Researcher: The target is ribosome-binding factor A from Alphaproteobacteria.

Target sequence: MKNRSPRTPSNRQIRVGEMLRHTIANILERHTLINDDLRDISIIVTEVDASPDLKNAKVYVTRLGGGDMGSVISGLNKIKSFLRREIAKTIHLKFTPDLKFFEDKTFDEANHINELLSKPEVLRDLVKE

Starting binder sequence: MSEEAKRIIREILRRAMRPGERDAALDEALDFLRAEAERDPFAQALYNNVQAFGKLSPRRFENMQEQVLRIIARQ

This is the structural model for those sequences.
Amino acid sequence: MKNRSPRTPSNRQIRVGEMLRHTIANILERHTLINDDLRDISIIVTEVDASPDLKNAKVYVTRLGGGDMGSVISGLNKIKSFLRREIAKTIHLKFTPDLKFFEDKTFDEANHINELLSKPEVLRDLVKE
Amino acid sequence: MSEEAKRIIREILRRAMRPGERDAALDEALDFLRAEAERDPFAQALYNNVQAFGKLSPRRFENMQEQVLRIIARQ
């Protein structure tokens, strides 16, 4: 029977996620020429969410300056095996988790919200304040 | 960015990590970076990211700051 994950991450999930975030960020900073698609791109790891069974990890990233994240995600996917090998050297887990990379959309949403506030006159006619 | 400009923006961003100073320091950072961006693509890149810093959770903000401060120092 398929069970739903706990509503909140366990203490172990939180700890593993933080270890992965720190480790992945350090690997990317130390190995700047691993992949041509990532050359000259400063990648920032904002959060890592480990799955309940610790077999998967969602890695949220952004890049300095913003811009095309498609090539960044593609490049990160091409170096998954390298990253997992480096992680295994640093973190002693029963299984090194599989990595899935995502653009940090909270970051992009904040910028979008700020731009929408530039047209107050239309909104004032519809609402109070 | 000049070495002096890098020192100034790093100081402002470090102040944003202090309790109660985040919003004011981030506003100051944006003003500084906007002026620098007229002649410096790196300052423009920083400006683009810093615009979102005020909306980040405290955890993500700390993570961003840690990495951004190192990037600035190496520029």

Modeller: Every structure and every effect on binding described here comes from computation rather than from experiment.

Researcher: What happens when the binder takes phenylalanine 42 to leucine, lysine 55 to threonine and glutamine 67 to tyrosine?

Modeller: The variant is strongly disfavored by the calculation. In helix 3, Phe42 rests against target Leu64, which the smaller leucine hardly reaches. In helix 4, Tyr67 stays on target Ile44 but loses the glutamine's hydrogen bond to the Val45 backbone. Thr55, in the loop between them, only grazes target Thr106. Either loss could contribute.

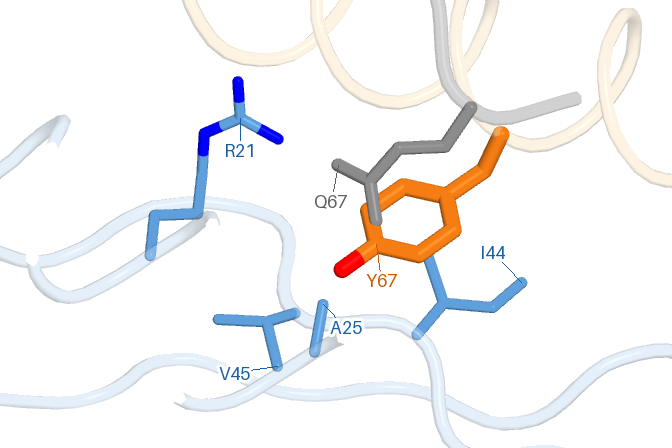
Glutamine 67 to tyrosine near target Arg21, Ala25, Ile44 and Val45, with the old binder laid onto the new pose, the old side chain gray, the new one orange and target residues blue. Dashes in these pictures mark polar contacts in a single prediction; some don't hold up in repeat predictions, and the text doesn't count them.

Researcher: And asparagine 63 to glutamine, in helix 4?

Modeller: It underperforms the starting design in silico. Asn63 hydrogen-bonds to target Arg21 and the Thr46 backbone. Glutamine stays by Arg21 and reaches target Glu18, but gives up Thr46, while binder Asn48 and Asn49 also lose backbone bonds. The shorter amide seems to fit this spacing better.

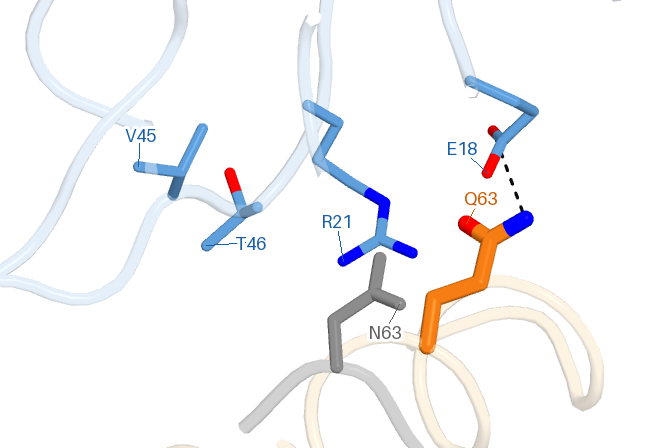
Asparagine 63 to glutamine, with target Glu18, Arg21, Val45 and Thr46.

Researcher: How does asparagine 49 to tyrosine, in helix 3, fare?

Modeller: The calculation disfavors it. The ring lies against target Ile44, Thr62, Leu64 and Phe107, but the asparagine's hydrogen bonds to the target backbone at Arg63 and Gly65 disappear, as does binder Asn48's hold on Gly65. Extra packing apparently cannot repay those losses.

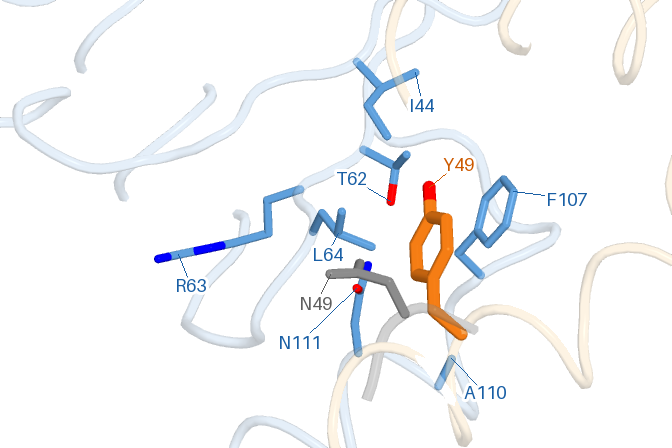
Asparagine 49 to tyrosine, with target Ile44, Thr62, Arg63, Leu64 and Phe107.

Researcher: What about arginine 59 to serine, in helix 4?

Modeller: This variant underperforms in silico. Arg59 forms a salt bridge with target Glu18, whereas the short, neutral serine makes no lasting contact. Losing the charge pair is the likely cost.

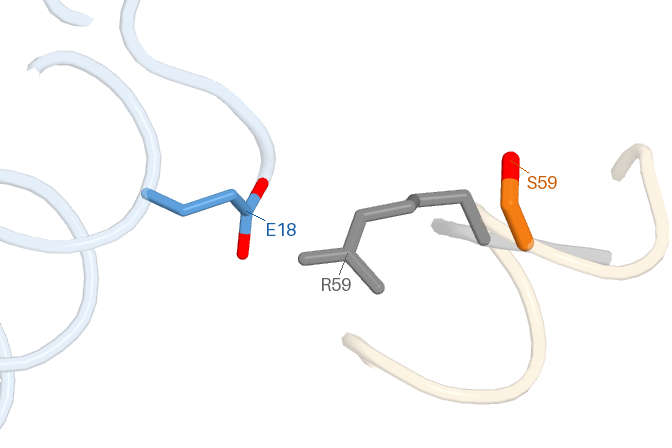
Arginine 59 to serine, with target Glu18.

Researcher: Suppose we combine asparagine 49 to isoleucine, lysine 55 to tyrosine and glutamine 67 to tyrosine?

Modeller: The calculation disfavors that heavily and finds no reliable placement for the binder, so the new contacts are unknown. Lys55 has no stable partner to lose, but Asn49 and Gln67 both bond to the target backbone. Removing both amides may leave the helices poorly anchored.

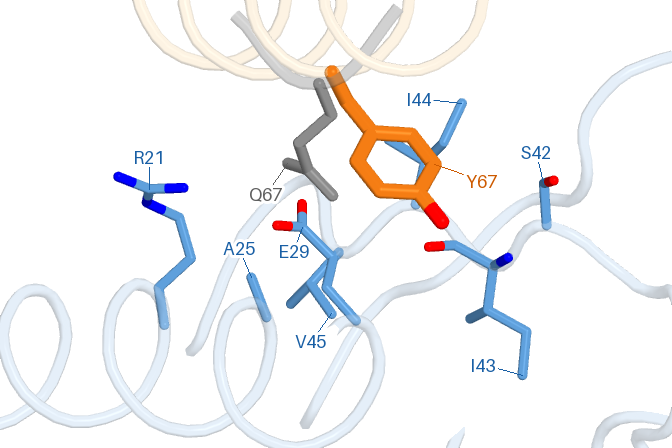
Glutamine 67 to tyrosine, with the variant laid onto the earlier design's pose near target Ala25, Ile44 and Val45.

Researcher: And asparagine 49 to phenylalanine with arginine 59 to glutamate?

Modeller: The pair underperforms in silico, and the binder shifts on the target. Phe49 trades backbone hydrogen bonds for packing against target Ile44, Leu64 and Phe107. Glu59 loses the bridge to target Glu18, whose charge it now shares. Both echo earlier losses at these positions.

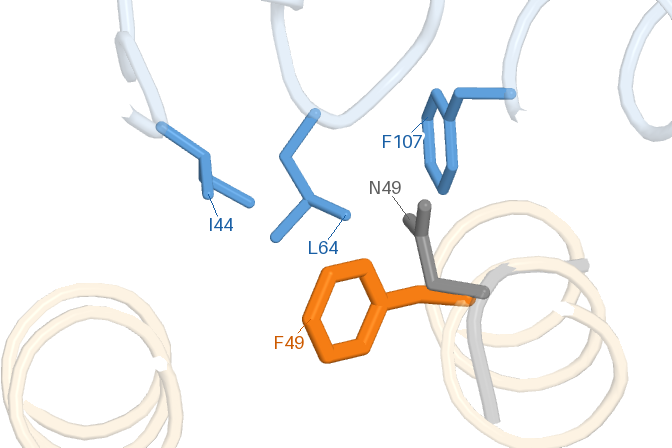
Asparagine 49 to phenylalanine, with the old binder laid onto the new pose near target Ile44, Leu64 and Phe107.

Researcher: What does alanine 45 to aspartate do in helix 3?

Modeller: It outperforms the starting design in silico and becomes the running best. The backbone-to-backbone hydrogen bond with target Gly65 remains, and the larger side chain adds packing against Leu64 and Gly65. No salt bridge appears, so a closer fit to this target loop may be the benefit.

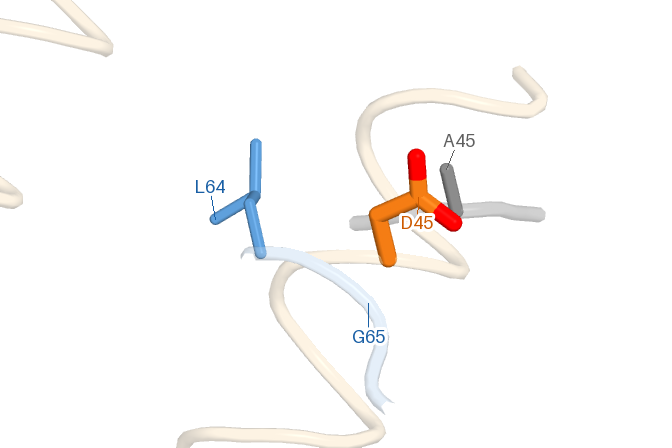
Alanine 45 to aspartate, with target Leu64 and Gly65.

Researcher: Keeping Asp45, what of methionine 64 to isoleucine and isoleucine 71 to lysine, both in helix 4?

Modeller: Together they are disfavored by the calculation. Flexible Met64 spans target Ile44, Thr46, Thr62 and Phe107, while the shorter, branched isoleucine reaches only Ile44 and Thr46. Lys71 keeps contact with target Ile44 and adds a salt bridge to Glu29 and a bond to the Ile43 backbone. The lost packing may outweigh those gains.

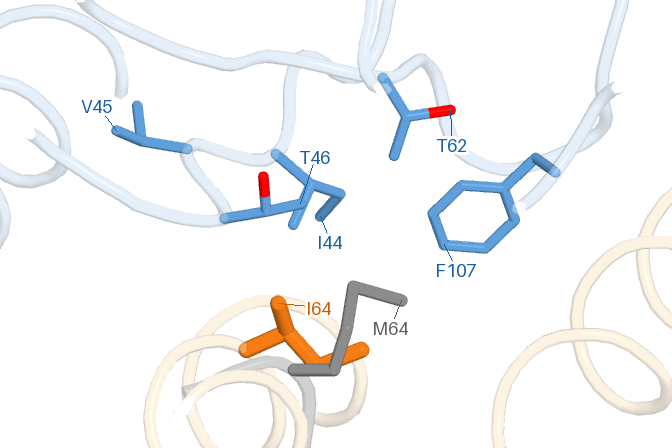
Methionine 64 to isoleucine, with target Ile44, Thr46, Thr62 and Phe107.

Researcher: How about asparagine 48 to lysine and phenylalanine 53 to tyrosine, in helix 3?

Modeller: In silico, this underperforms the running best. Lys48 still touches target Gly65 but lacks the asparagine's bond to its backbone, and binder Asn49 loses its backbone bonds too. Phe53 only brushes target Phe107, and Tyr53 finds no steady partner here. A loosened hold on the loop is a plausible cause.

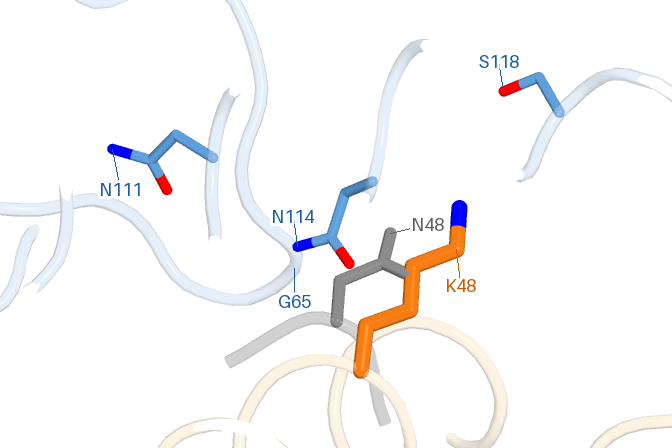
Asparagine 48 to lysine, with target Gly65, Asn111 and Asn114.

Researcher: What comes of phenylalanine 42 to asparagine, arginine 60 to asparagine and methionine 64 to leucine?

Modeller: The variant underperforms by a wide margin in silico, with no trustworthy bound arrangement. It removes the ring on target Leu64, helix 4's salt bridges to target Glu47 and Asp104, and the methionine lying across target Ile44 and Thr46. Their separate costs cannot be told apart.

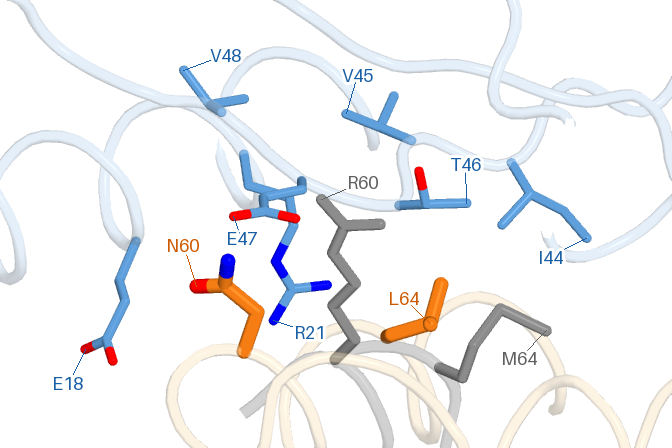
Methionine 64 to leucine and arginine 60 to asparagine, with target Ile44, Thr46 and Glu47.

Researcher: And glutamine 51 to tryptophan and phenylalanine 53 to tyrosine in helix 3, with leucine 56 to asparagine in the loop?

Modeller: The calculation favors this set, and it becomes the running best. Where Gln51 skims target Asn114, the broad tryptophan ring covers Ala110, Asn111 and Asn114. Tyr53 settles among target Thr46, Thr62, Thr106 and Phe107 and hydrogen-bonds to Asp104. Asn56 gives up the leucine's packing on target Thr106 and Phe107, perhaps making room for the tyrosine, which found no such seat while Leu56 was present.

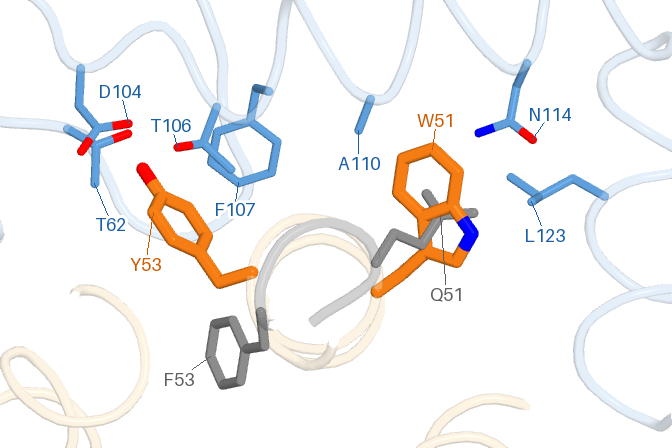
Phenylalanine 53 to tyrosine and glutamine 51 to tryptophan, with target Asp104, Phe107, Ala110 and Asn114.

Researcher: On that design, what about asparagine 49 to threonine with isoleucine 71 to lysine?

Modeller: This outperforms the running best in silico, and both replacements carry forward. Asn49 by now only packs against target Leu64; the small, polar threonine keeps that contact and restores a bond to the Gly65 backbone. Lys71 again adds bonds to target Glu29 and the Ile43 backbone, taking over the salt bridge from binder Arg70. This suggests Ile64 was the trouble in the earlier pairing.

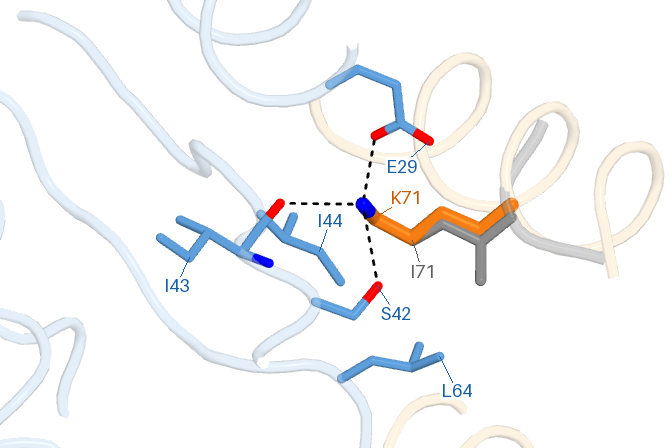
Isoleucine 71 to lysine, with target Glu29, Ser42, Ile43 and Ile44.

Researcher: What happens with phenylalanine 42 to leucine and tyrosine 53 to phenylalanine?

Modeller: The variant is sharply disfavored by the calculation. Leu42 again falls short of target Leu64. Phe53 retains the tyrosine's packing but has no hydroxyl for target Asp104, and binder Lys71 cedes its salt bridge to Arg70. Both Leu42 variants fare badly, though neither isolates that replacement.

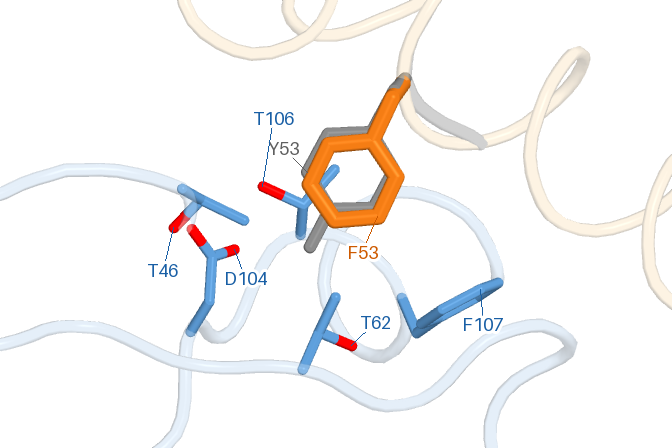
Tyrosine 53 to phenylalanine, with target Thr46, Thr62, Asp104, Thr106 and Phe107.

Researcher: And arginine 34 to lysine, tyrosine 53 to glutamine and valine 68 to isoleucine?

Modeller: That underperforms severely in silico. Gln53 hydrogen-bonds to target Thr106 but loses the ring's packing and the bond to Asp104. Position 34, in helix 2, stays off the target, and position 68, in helix 4, still only grazes target Ile44. Losing the tyrosine is therefore the likeliest cause.

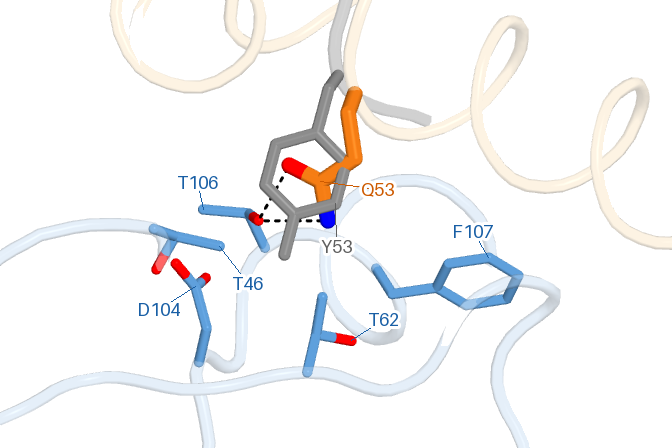
Tyrosine 53 to glutamine, with target Thr62, Asp104, Thr106 and Phe107.

Researcher: How do leucine 30 to isoleucine and asparagine 48 to tyrosine compare?

Modeller: They come out about level in silico, so the running best stands. Position 30, in helix 2, has no steady target contact either way. Tyr48 exchanges the bond to the target's Gly65 backbone for one to Asn111 and adds packing on Phe107, apparently an even trade.

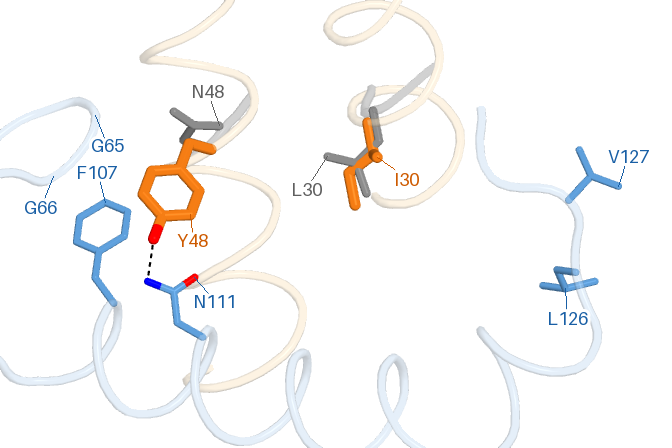
Asparagine 48 to tyrosine and leucine 30 to isoleucine, with target Gly65, Phe107 and Asn111.

Researcher: What of glutamine 44 to methionine, in helix 3, with arginine 60 to lysine?

Modeller: The calculation has no real preference, and neither is kept. Position 44 engages the target in neither form. Lys60 loses target Thr46 and Glu47 but keeps the Asp104 salt bridge and bonds to Thr106. Retaining a positive charge beside Asp104 may be enough.

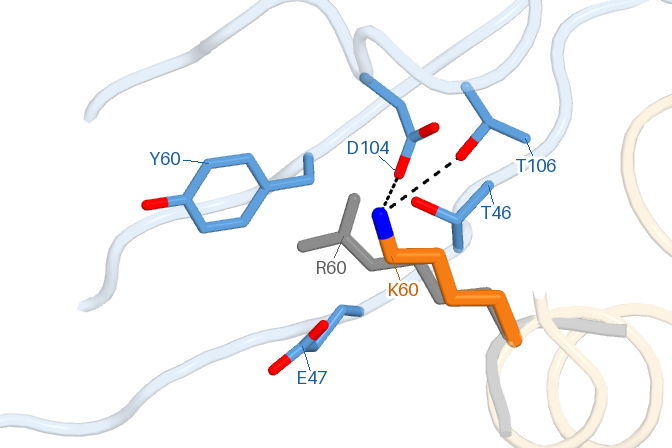
Arginine 60 to lysine, with target Thr46, Glu47, Asp104 and Thr106.

Researcher: And aspartate 45 to asparagine with tryptophan 51 to tyrosine?

Modeller: In silico the variant roughly ties the running best, which stays. Asn45 keeps the packing on target Leu64 and Gly65 without the backbone bond, hinting that charge matters little there. Tyr51 loses target Ala110 and scarcely meets Asn114. The contacts do not explain why these losses cost so little.

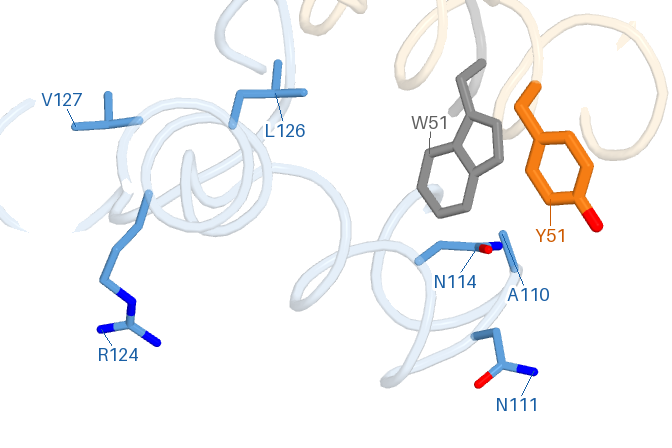
Tryptophan 51 to tyrosine, with target Ala110, Asn111 and Asn114.

Researcher: What about methionine 64 to glutamine and glutamine 67 to aspartate?

Modeller: They are strongly disfavored by the calculation, which cannot place the binder with confidence. Both original residues lie on target Ile44, and Gln67 also touches Ala25 and bonds to the Val45 backbone. Glutamine at 64 probably suits this greasy patch poorly, and aspartate at 67 is short, charged and unable to donate a hydrogen bond.

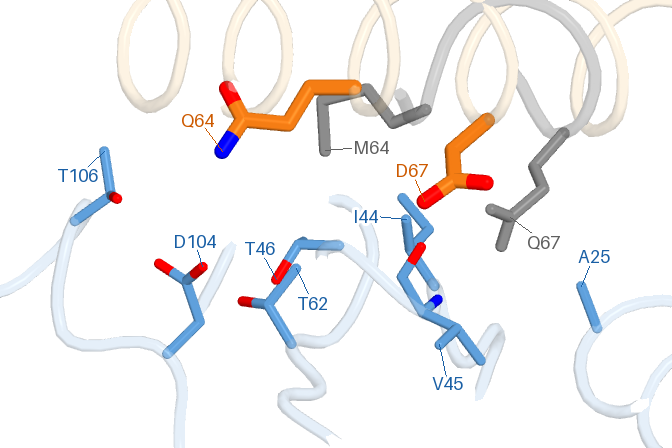
Glutamine 67 to aspartate and methionine 64 to glutamine, with the variant laid onto the earlier design's pose near target Ala25, Ile44 and Val45.

Researcher: And serine 57 to asparagine, in the loop, with valine 68 to leucine?

Modeller: The pair outperforms the running best in silico and is kept. Ser57 barely reaches target Thr106, whereas the longer asparagine packs against it and forms a hydrogen bond. Leu68 only brushes target Ile44 and Leu64, and binder Arg60 gains contact with target Tyr60. Asn57 offers the clearer explanation, though it is not tested alone.

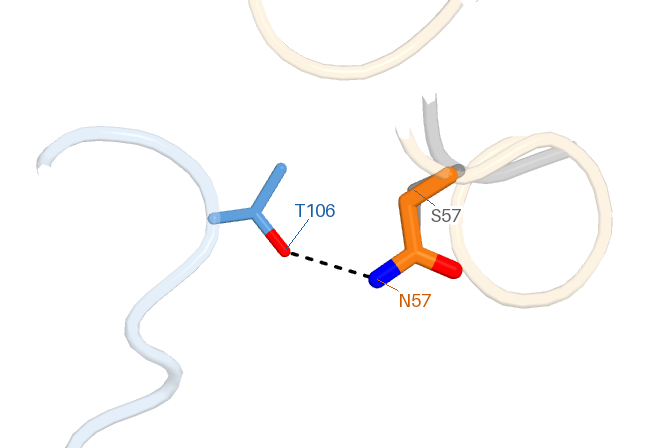
Serine 57 to asparagine, with target Thr106.

Researcher: Which design is best overall?

Modeller: That last variant, which far outperforms the start in silico and has a confidently predicted interface. It carries Asp45, Thr49, Trp51, Tyr53, Asn56, Asn57, Leu68 and Lys71.

Final binder sequence: MSEEAKRIIREILRRAMRPGERDAALDEALDFLRAEAERDPFAQDLYNTVWAYGKNNPRRFENMQEQLLRKIARQ

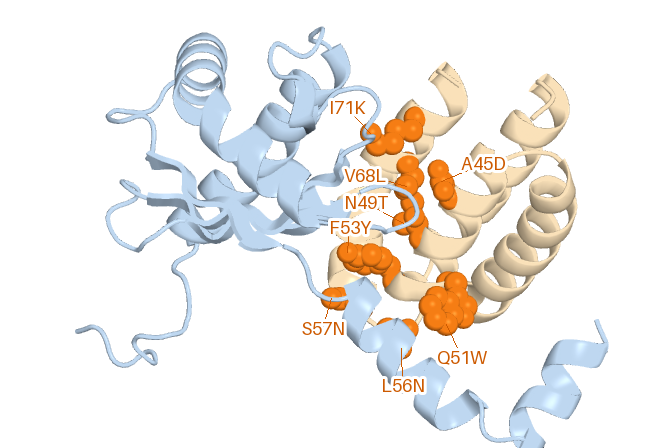
The final complex, with the target pale blue, the binder pale orange and side chains that differ from the start as orange spheres.

Researcher: So what does this target want from a binder?

Modeller: In helix 3, the predictions favor Phe42 against target Leu64, and modest polar side chains at 45 and 49 along the Leu64 and Gly65 loop. They favor Tyr53, alongside Asn56, with its ring by target Phe107 and its hydroxyl on Asp104. Positions 48 and 51 both tolerate tyrosine, and Asn57 suits target Thr106.

In helix 4, they favor Met64 over target Ile44, with Asn63 and Gln67 bonding to the target backbone at Thr46 and Val45. Positive side chains at 59, 60 and 71 complement the target's acidic residues, notably Glu47, Asp104 and Glu29.

The predictions argue against rings at 49, lengthening Asn63 and removing the charge at 59. Variants that replace Phe42, Met64, Gln67 or the seated Tyr53 also fare worse, although those replacements always come with others.